Side-chain edits in a minibinder against a phosphonatase-like hydrolase

The target was a phosphonatase-like hydrolase from Actinomycetes.

Target sequence: MHGLFALDIAGTTVDEGNIVYDVLRRAVTEAGATIDESAFADWTGVEKQWAIRNLLRLGGADHDDARVAEVFASFTAMLQRAYRDTPPRPVAGVETWMREARNAGAAVVLTTGFARPVADALLEGLGWRVEAGDADATLDGLICATEVRAGRPAPYLIQHAMELAGVEDVVQVVAAGDTAADVLAARHAGVRAVGVLSGAGSREQLEAAGADVVVDSVIDLSVDIATAATR

Starting binder sequence: MEEYLERVDKAESIEELLEILLEARKKYPDIKHKEFYRKLLDMIVKSLYDPKKIKQDPSQKELKFKLIRYVDVIEKEIKDDEEEDDN

Predicted starting complex, target first:
Amino acid sequence: MHGLFALDIAGTTVDEGNIVYDVLRRAVTEAGATIDESAFADWTGVEKQWAIRNLLRLGGADHDDARVAEVFASFTAMLQRAYRDTPPRPVAGVETWMREARNAGAAVVLTTGFARPVADALLEGLGWRVEAGDADATLDGLICATEVRAGRPAPYLIQHAMELAGVEDVVQVVAAGDTAADVLAARHAGVRAVGVLSGAGSREQLEAAGADVVVDSVIDLSVDIATAATR
Amino acid sequence: MEEYLERVDKAESIEELLEILLEARKKYPDIKHKEFYRKLLDMIVKSLYDPKKIKQDPSQKELKFKLIRYVDVIEKEIKDDEEEDDN
Repeated sequence: MHGLFALDIAGTTVDEGNIVYDVLRRAVTEAGATIDESAFADWTGVEKQWAIRNLLRLGGADHDDARVAEVFASFTAMLQRAYRDTPPRPVAGVETWMREARNAGAAVVLTTGFARPVADALLEGLGWRVEAGDADATLDGLICATEVRAGRPAPYLIQHAMELAGVEDVVQVVAAGDTAADVLAARHAGVRAVGVLSGAGSREQLEAAGADVVVDSVIDLSVDIATAATR
Repeated sequence: MEEYLERVDKAESIEELLEILLEARKKYPDIKHKEFYRKLLDMIVKSLYDPKKIKQDPSQKELKFKLIRYVDVIEKEIKDDEEEDDN
């Protein structure tokens, strides 16, 4: 029986930077919105169609359902192109760590709030290939938000990763992420919840959400932790 | 109706904007007052993000979003009613 590492992307395995922020700003400004940066900042962390509607409204542009859908499609296309052309960087050391974890017998599956086409563009830009059981691949799997009933803090991304990896026992699963929602998803799934400080959440926030351990980076975890036979 | 527009014009807090909107909705629950609501909502949204009028305090983000959700609902009601009138 092998173990599973279910890892978030942005802030956990990838230093995303400001790419989503920059693309969102461009999409709404090309649609005719004039936006003060302080107002814009409120909207960077929310669901993107709601963000687009309100940024268009605040920026003095049309914001009906059809226009929002059009701008969202433009935003999505621009984001995919940005990820392919100028991808963000991996978290320092994570590529080596993931290879070592897979060599130790654990599956490494990424979970993400992105839709599949956006996530695929990101992995393509990074050169990260997904192929379960292929020693030359970077990853064993990828589970996207559009493939489950609900994203974090629901446990479904993690549960889908378990199915993909063929891991039935939650004690063989380590889930890692950088936000309270990531930690809560792991707790709701009943798996070992790891908070990482490489992203948005503070130690205090991750501990308050119920993290079993908080580390500076995924690379601080033992690659053997998911395959150890313990109770 | 004009009293609510004057109150928005003078409002200096998100709490005041929310109170004014909720009071106006209780007094004029029928969306048939479209011109009033369009002007009220426009003034509220412009006031909400005007730092000369309301101090922009990051700790109040959730209150801003609560107010904006009410704005979203009313704008949808106006749009839905206009589509019925066009048919």

All structures and binding outcomes described here were predicted by computation, and none was measured.

Round 1 made Y49→R + D72→L + K79→H in the starting binder, the first baseline. Y49 had rested against target A39, D42 and L58, D72 had bonded to target W50 and R57, and K79 had paired with target D65. Predicted affinity was far lower. The variant could not be placed reliably on the target, perhaps because it gave up an aromatic contact and charge pairs at once.

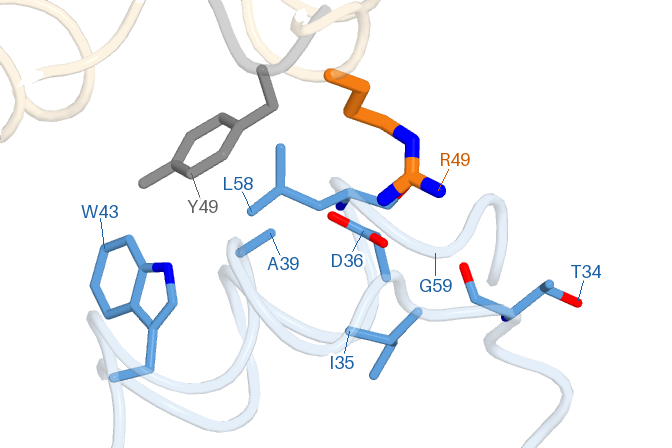
Y49→R overlaid on the baseline pose near target A39, W43 and L58, with the old side chain gray, the new one orange and target residues blue. Dashes in these pictures mark polar contacts in a single prediction; some don't hold up in repeat predictions, and the text doesn't count them.

Round 2 tried K61→I + D72→Y on binder helix 4. K61 had hydrogen-bonded to the backbone of target D42, while D72 engaged target W50 and R57. Predicted binding was greatly improved, and this became the baseline. The binder shifted, setting I61 against target A180, A208 and A209 and Y72 against target W50 and A150, while the binder's own D42 reached target R57 and H63. Both new side chains probably suited these nonpolar patches better than charged ones, although their contributions were not separated.

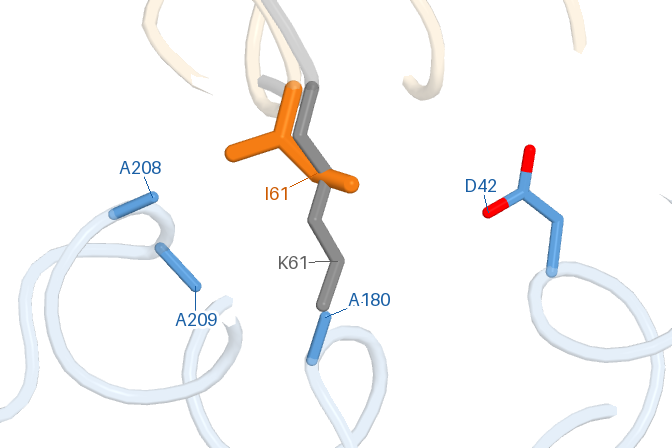
K61→I near target D42, A180, A208 and A209, with the old binder overlaid on the new pose.

In round 3, R69→D + K79→R changed two peripheral residues: R69 had grazed target W50, A150, A154 and Y156, and K79 target Q49 and D65. Predicted binding was essentially unchanged, and the baseline stayed. D69 made no lasting contact, while R79 met target D65 but lay near the positive target R53. Neither original side chain seemed essential.

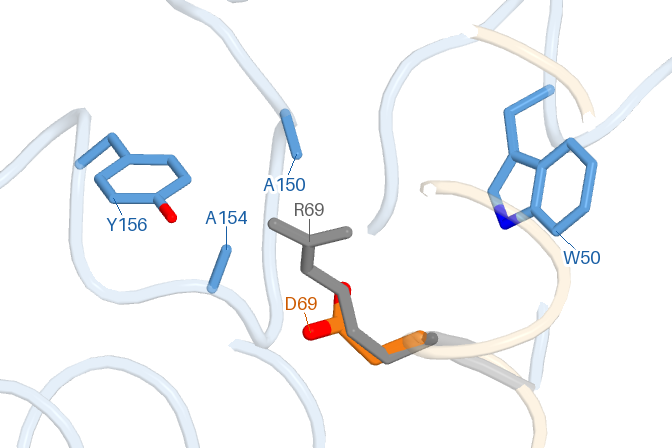
R69→D beside target W50, A150, A154 and Y156.

Round 4 combined D42→S + I68→M + E75→Q. Binder D42 had bonded to target R57 and H63, I68 had lain against target W43 and W50, and E75 had formed salt bridges with target R53 and R57. The variant was expected to be a much weaker binder. No dependable pose emerged. Neutralizing two acids that faced arginines was a plausible cause, though the methionine may have contributed.

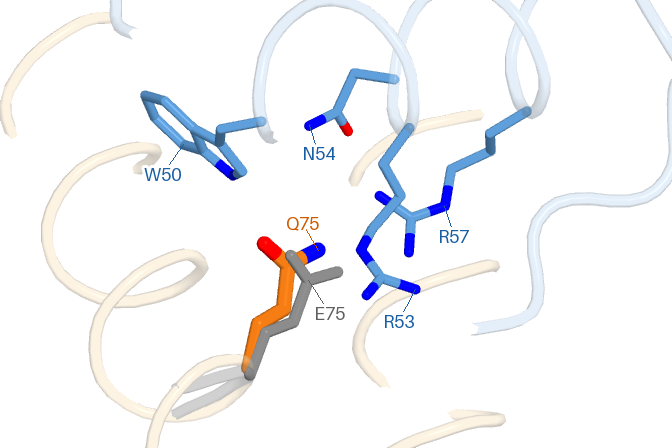
E75→Q overlaid on the baseline pose near target W50, R53 and R57.

Round 5 introduced K46→H + F65→V, where K46 had touched target R57 and F65 had covered target D42, P153 and L184. Predicted binding was reduced. H46 still met R57 and V65 still reached P153 and L184, but binder Y49 lost target W43 and binder I68 lost target W50. The smaller side chains may have let the binder settle less snugly around these tryptophans.

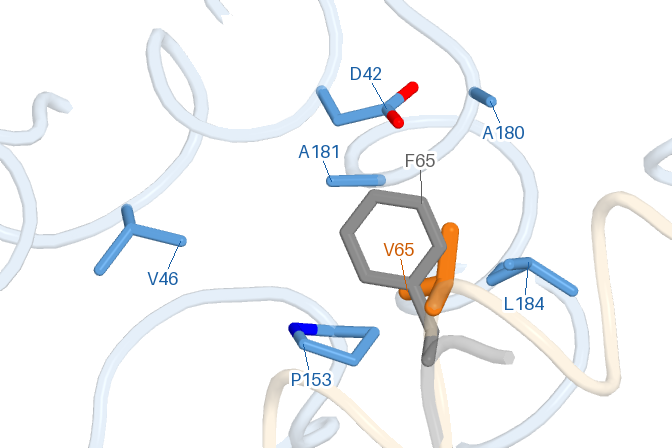
F65→V among target D42, P153 and L184.

Round 6 made L22→I + P58→A + E82→D. L22 had no stable target contact, the loop residue P58 skimmed target E204 and A208, and E82 sat near the likewise negative target D65. Predicted affinity was about the same, and the edits were not kept. A58 leaned on E204, I22 stayed off the target, and D82 preserved the charge mismatch, so the interface probably changed little.

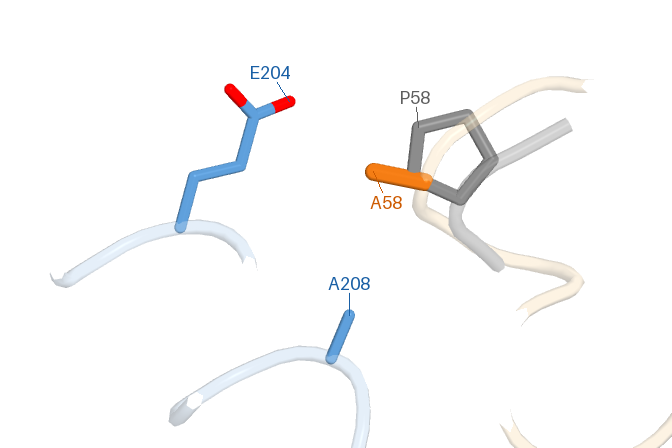
P58→A next to target E204 and A208.

In round 7, Y49→L + I61→R replaced the ring lying against target A39, D42, W43 and L58 and the isoleucine covering target A180, A208 and A209. The pair was expected to reduce affinity sharply. The complex had no convincing arrangement. Leucine could not supply the tyrosine's hydrogen bond to target D42, and arginine brought charge to an alanine patch, so either could have been responsible.

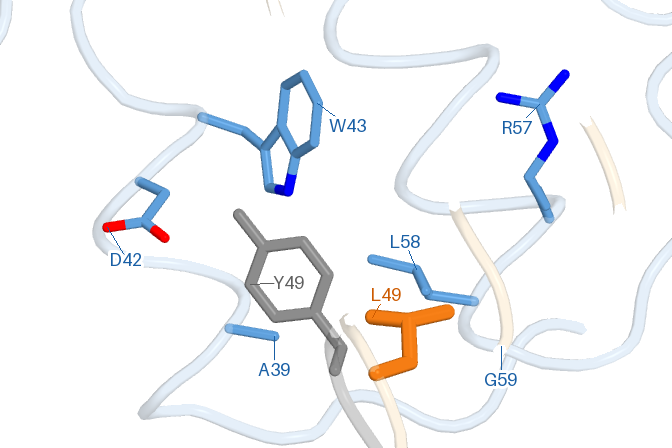
Y49→L overlaid on the baseline pose near target A39, D42, W43 and L58.

Round 8 tested D42→Y + V71→W. Binder D42 had held target R57 and H63, whereas V71 had no regular partner. Predicted affinity was much lower, and the binder's position became uncertain. Loss of the salt bridge, crowding by two large rings, or both might have explained it.

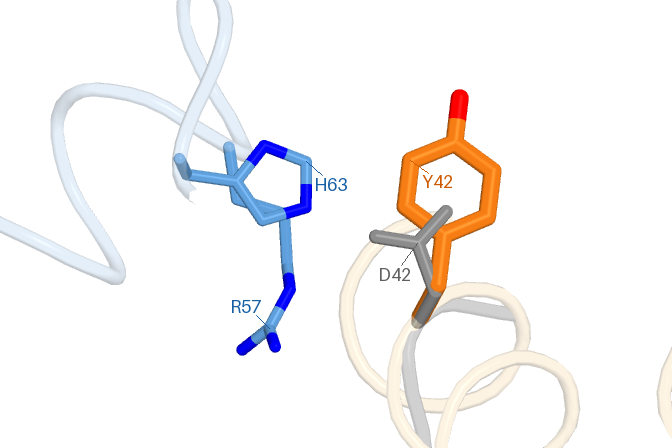
Binder D42→Y overlaid on the baseline pose beside target R57 and H63.

Round 9 paired V71→F + K79→R, changing the unengaged valine and the lysine that brushed target Q49 and D65. This design was expected to be a weaker binder. F71 reached target W43, W50 and N54, and R79 approached the positive target R53, while binder D42 lost target H63 and K46 lost target R57. Since R79 had been tolerated in round 3, suspicion fell on the new ring, which may have gained its contacts at the expense of better ones.

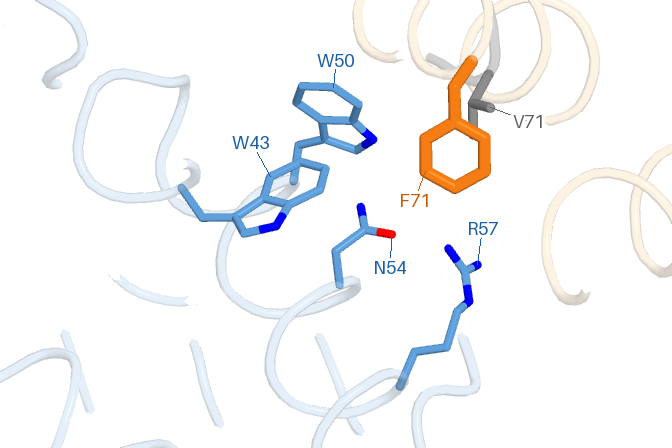
V71→F against target W43, W50 and N54.

Round 10 applied D42→G + E75→D to the binder acids that shared target R57, with D42 also reaching target H63 and E75 target W50 and R53. Predicted binding was greatly reduced. G42 hardly met R57, and D75 kept only its bridge to R57. Retaining one shortened acid was apparently insufficient, and glycine may also have loosened binder helix 3.

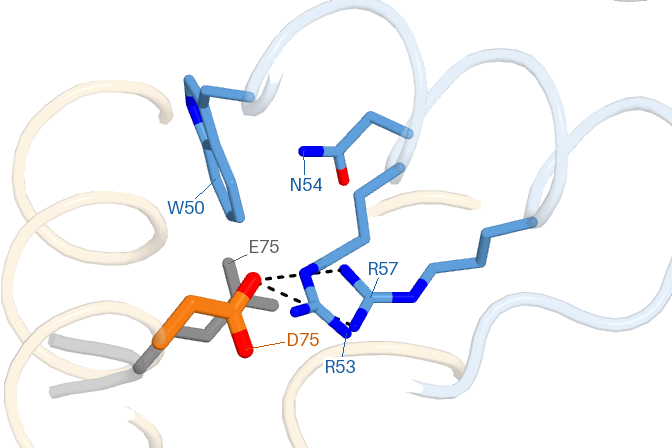
E75→D facing target W50, R53 and R57.

In round 11, the edits were V45→D + E75→Q. V45 had nestled against target R57 and L58, and E75 had bridged target R53 and R57. Predicted affinity was far lower. D45 paired with R57 and touched L58, but Q75 scarcely reached R57, and binder D42 lost its bonds to target R57 and H63. An acid in a new place seemed unable to replace the original network.

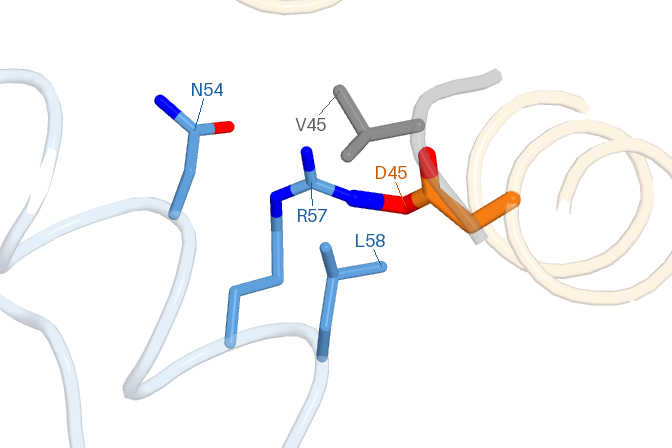
V45→D beside target N54, R57 and L58.

Round 12 brought D42→S + R69→P + E82→Y. Binder D42 had bonded to target R57 and H63, R69 had made glancing contacts around target W50, and E82 had neighbored target D65. Together they were expected to reduce affinity greatly. S42 and Y82 made only faint contact, while P69 met target P153. The missing salt bridge and a proline within helix 4, where it could not donate a backbone hydrogen bond, were both likely costs.

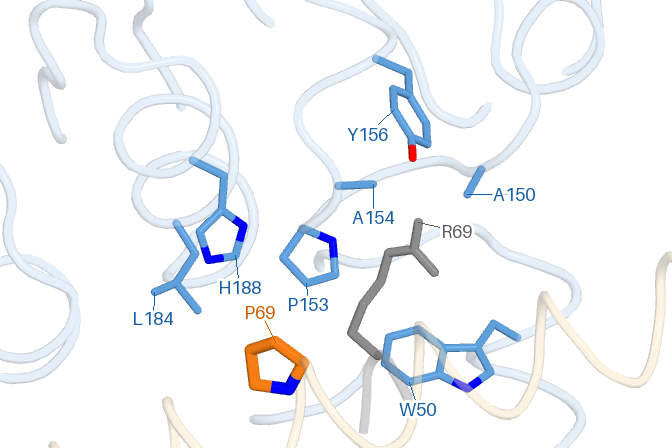
R69→P near target W50, A150 and P153.

Round 13 made V45→L + K46→S at neighbors that both touched target R57, with V45 also meeting target L58. Predicted binding was reduced. L45 retained only R57, S46 just brushed L58, and binder D42 and Y49 lost target H63 and W43, respectively. A compact valine beside a long lysine may have fitted this surface better.

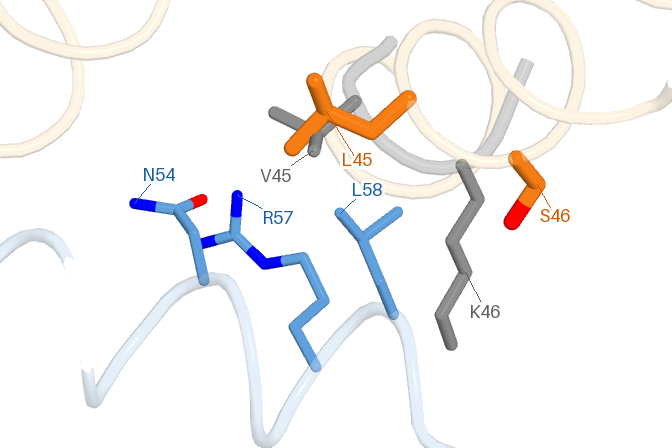
V45→L + K46→S alongside target N54, R57 and L58.

Round 14 tried P58→A + I68→L + Y72→F, still on the baseline from round 2. P58 had skimmed target E204 and A208, I68 had contacted target W43 and W50, and Y72 target W50 and A150. Predicted affinity was higher, and all three edits were carried forward. L68 and F72 kept the same partners, and A58 grazed A208. The contacts did not explain the gain, though a subtly better nonpolar fit around W50 was possible.

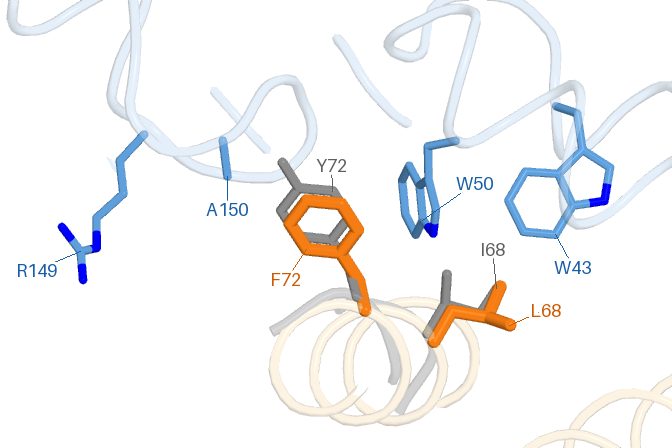
Y72→F + I68→L around target W43, W50 and A150.

In round 15, Y49→W + E62→F altered the tyrosine on target A39, D42, W43 and L58 and a glutamate that touched target L184 and paired with target R187. The result was expected to be a far weaker binder. W49 kept only A39 and L58, losing the hydrogen bond to target D42, and F62 made marginal contact with target L184 and H188. Added aromatic bulk apparently did not repay the lost polar bonds.

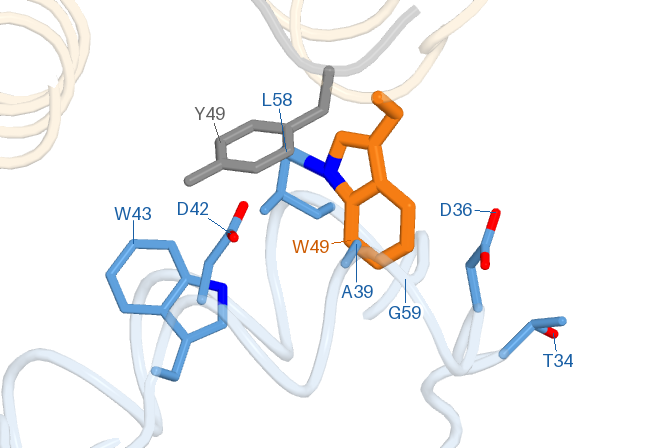
Y49→W among target A39, D42, W43 and L58.

Round 16 introduced A58→P + V73→E. A58 had lightly touched target A208, and V73 had made no persistent contact. The pair was expected to enhance affinity and became the baseline. The restored P58 still only grazed A208, but E73 formed a salt bridge with target R149. That new charge pair was the likelier source of the gain, although proline might also have steadied the loop.

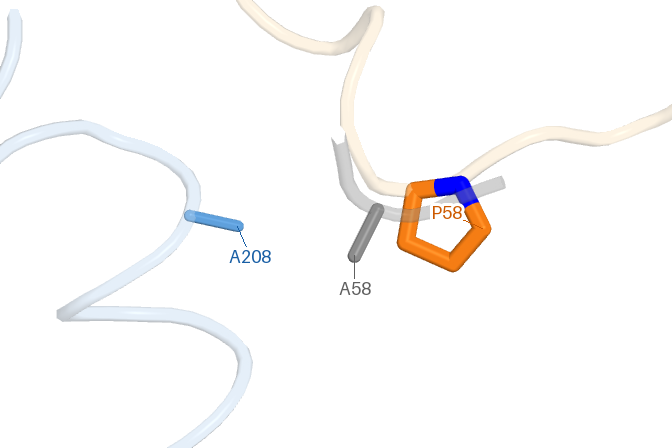
A58→P next to target A208.

Round 17 tested F65→Y + K76→E. F65 by now lay against target V46, W50, P153 and L184, and K76 just reached target R149. Predicted binding was practically unchanged, so the baseline stood. Y65 hydrogen-bonded to the backbone of target D42 and exchanged target V46 for A181, while E76 found no stable partner. The new bond may merely have offset the cost of taking a hydroxyl out of water.

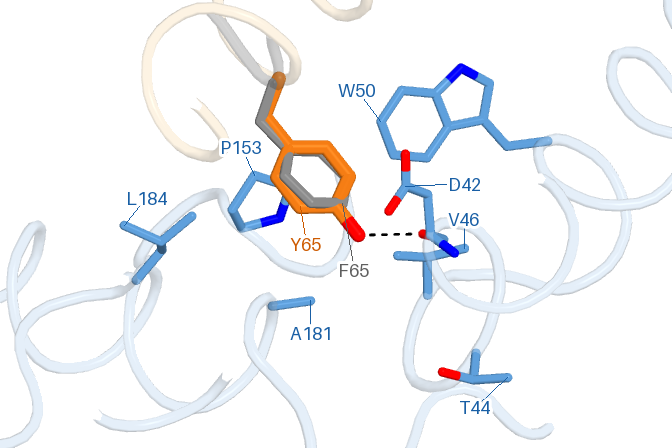
F65→Y among target D42, W50, P153, A181 and L184.

Round 18 made F65→W + F72→E, changing the ring on target V46, W50, P153 and L184 and the ring on target W50 and A150. Predicted affinity was lower. W65 added target W43, A181 and a backbone bond to target D42, and E72 bonded to target W50 and R53, yet binder D42 lost target R57 and H63. The larger ring, or the charge replacing nonpolar cover on W50, may have drawn helix 3 out of position.

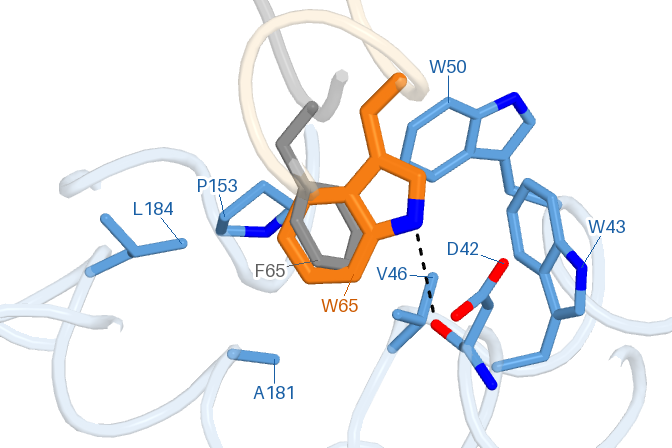
F65→W surrounded by target D42, W43, V46, W50, P153 and L184.

The best design was the baseline from round 16. It differed from the start by K61→I + I68→L + D72→F + V73→E and was expected to be a much stronger binder.

Final binder sequence: MEEYLERVDKAESIEELLEILLEARKKYPDIKHKEFYRKLLDMIVKSLYDPKKIKQDPSQIELKFKLLRYVFEIEKEIKDDEEEDDN

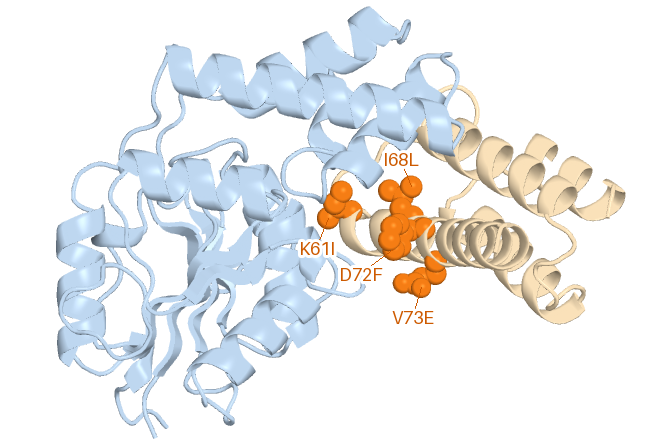
The final complex, with the target pale blue, the binder pale orange and side chains that differ from the start as orange spheres.

The predictions favored a nonpolar face on binder helix 4: isoleucine at 61 by target A209, phenylalanine or tyrosine at 65 over target P153 and L184, and leucine at 68 with phenylalanine at 72 around target W50. On helix 3 they favored valine at 45 and lysine at 46 against target R57, and tyrosine at 49, which combined packing with a hydrogen bond to target D42. Around this core they favored binder acids facing target arginines: D42 to R57, E75 to R53 and R57, E62 to R187 and E73 to R149.

Because edits came in groups, these preferences remained inferences. The predictions argued against replacing binder D42, Y49 or E75, and against large rings at 71, a small side chain at 65, charge at 61 or 72, and glycine or proline within the contact helices. Extra contacts brought no predicted benefit when the binder's hold on target R57 and H63 slipped in exchange.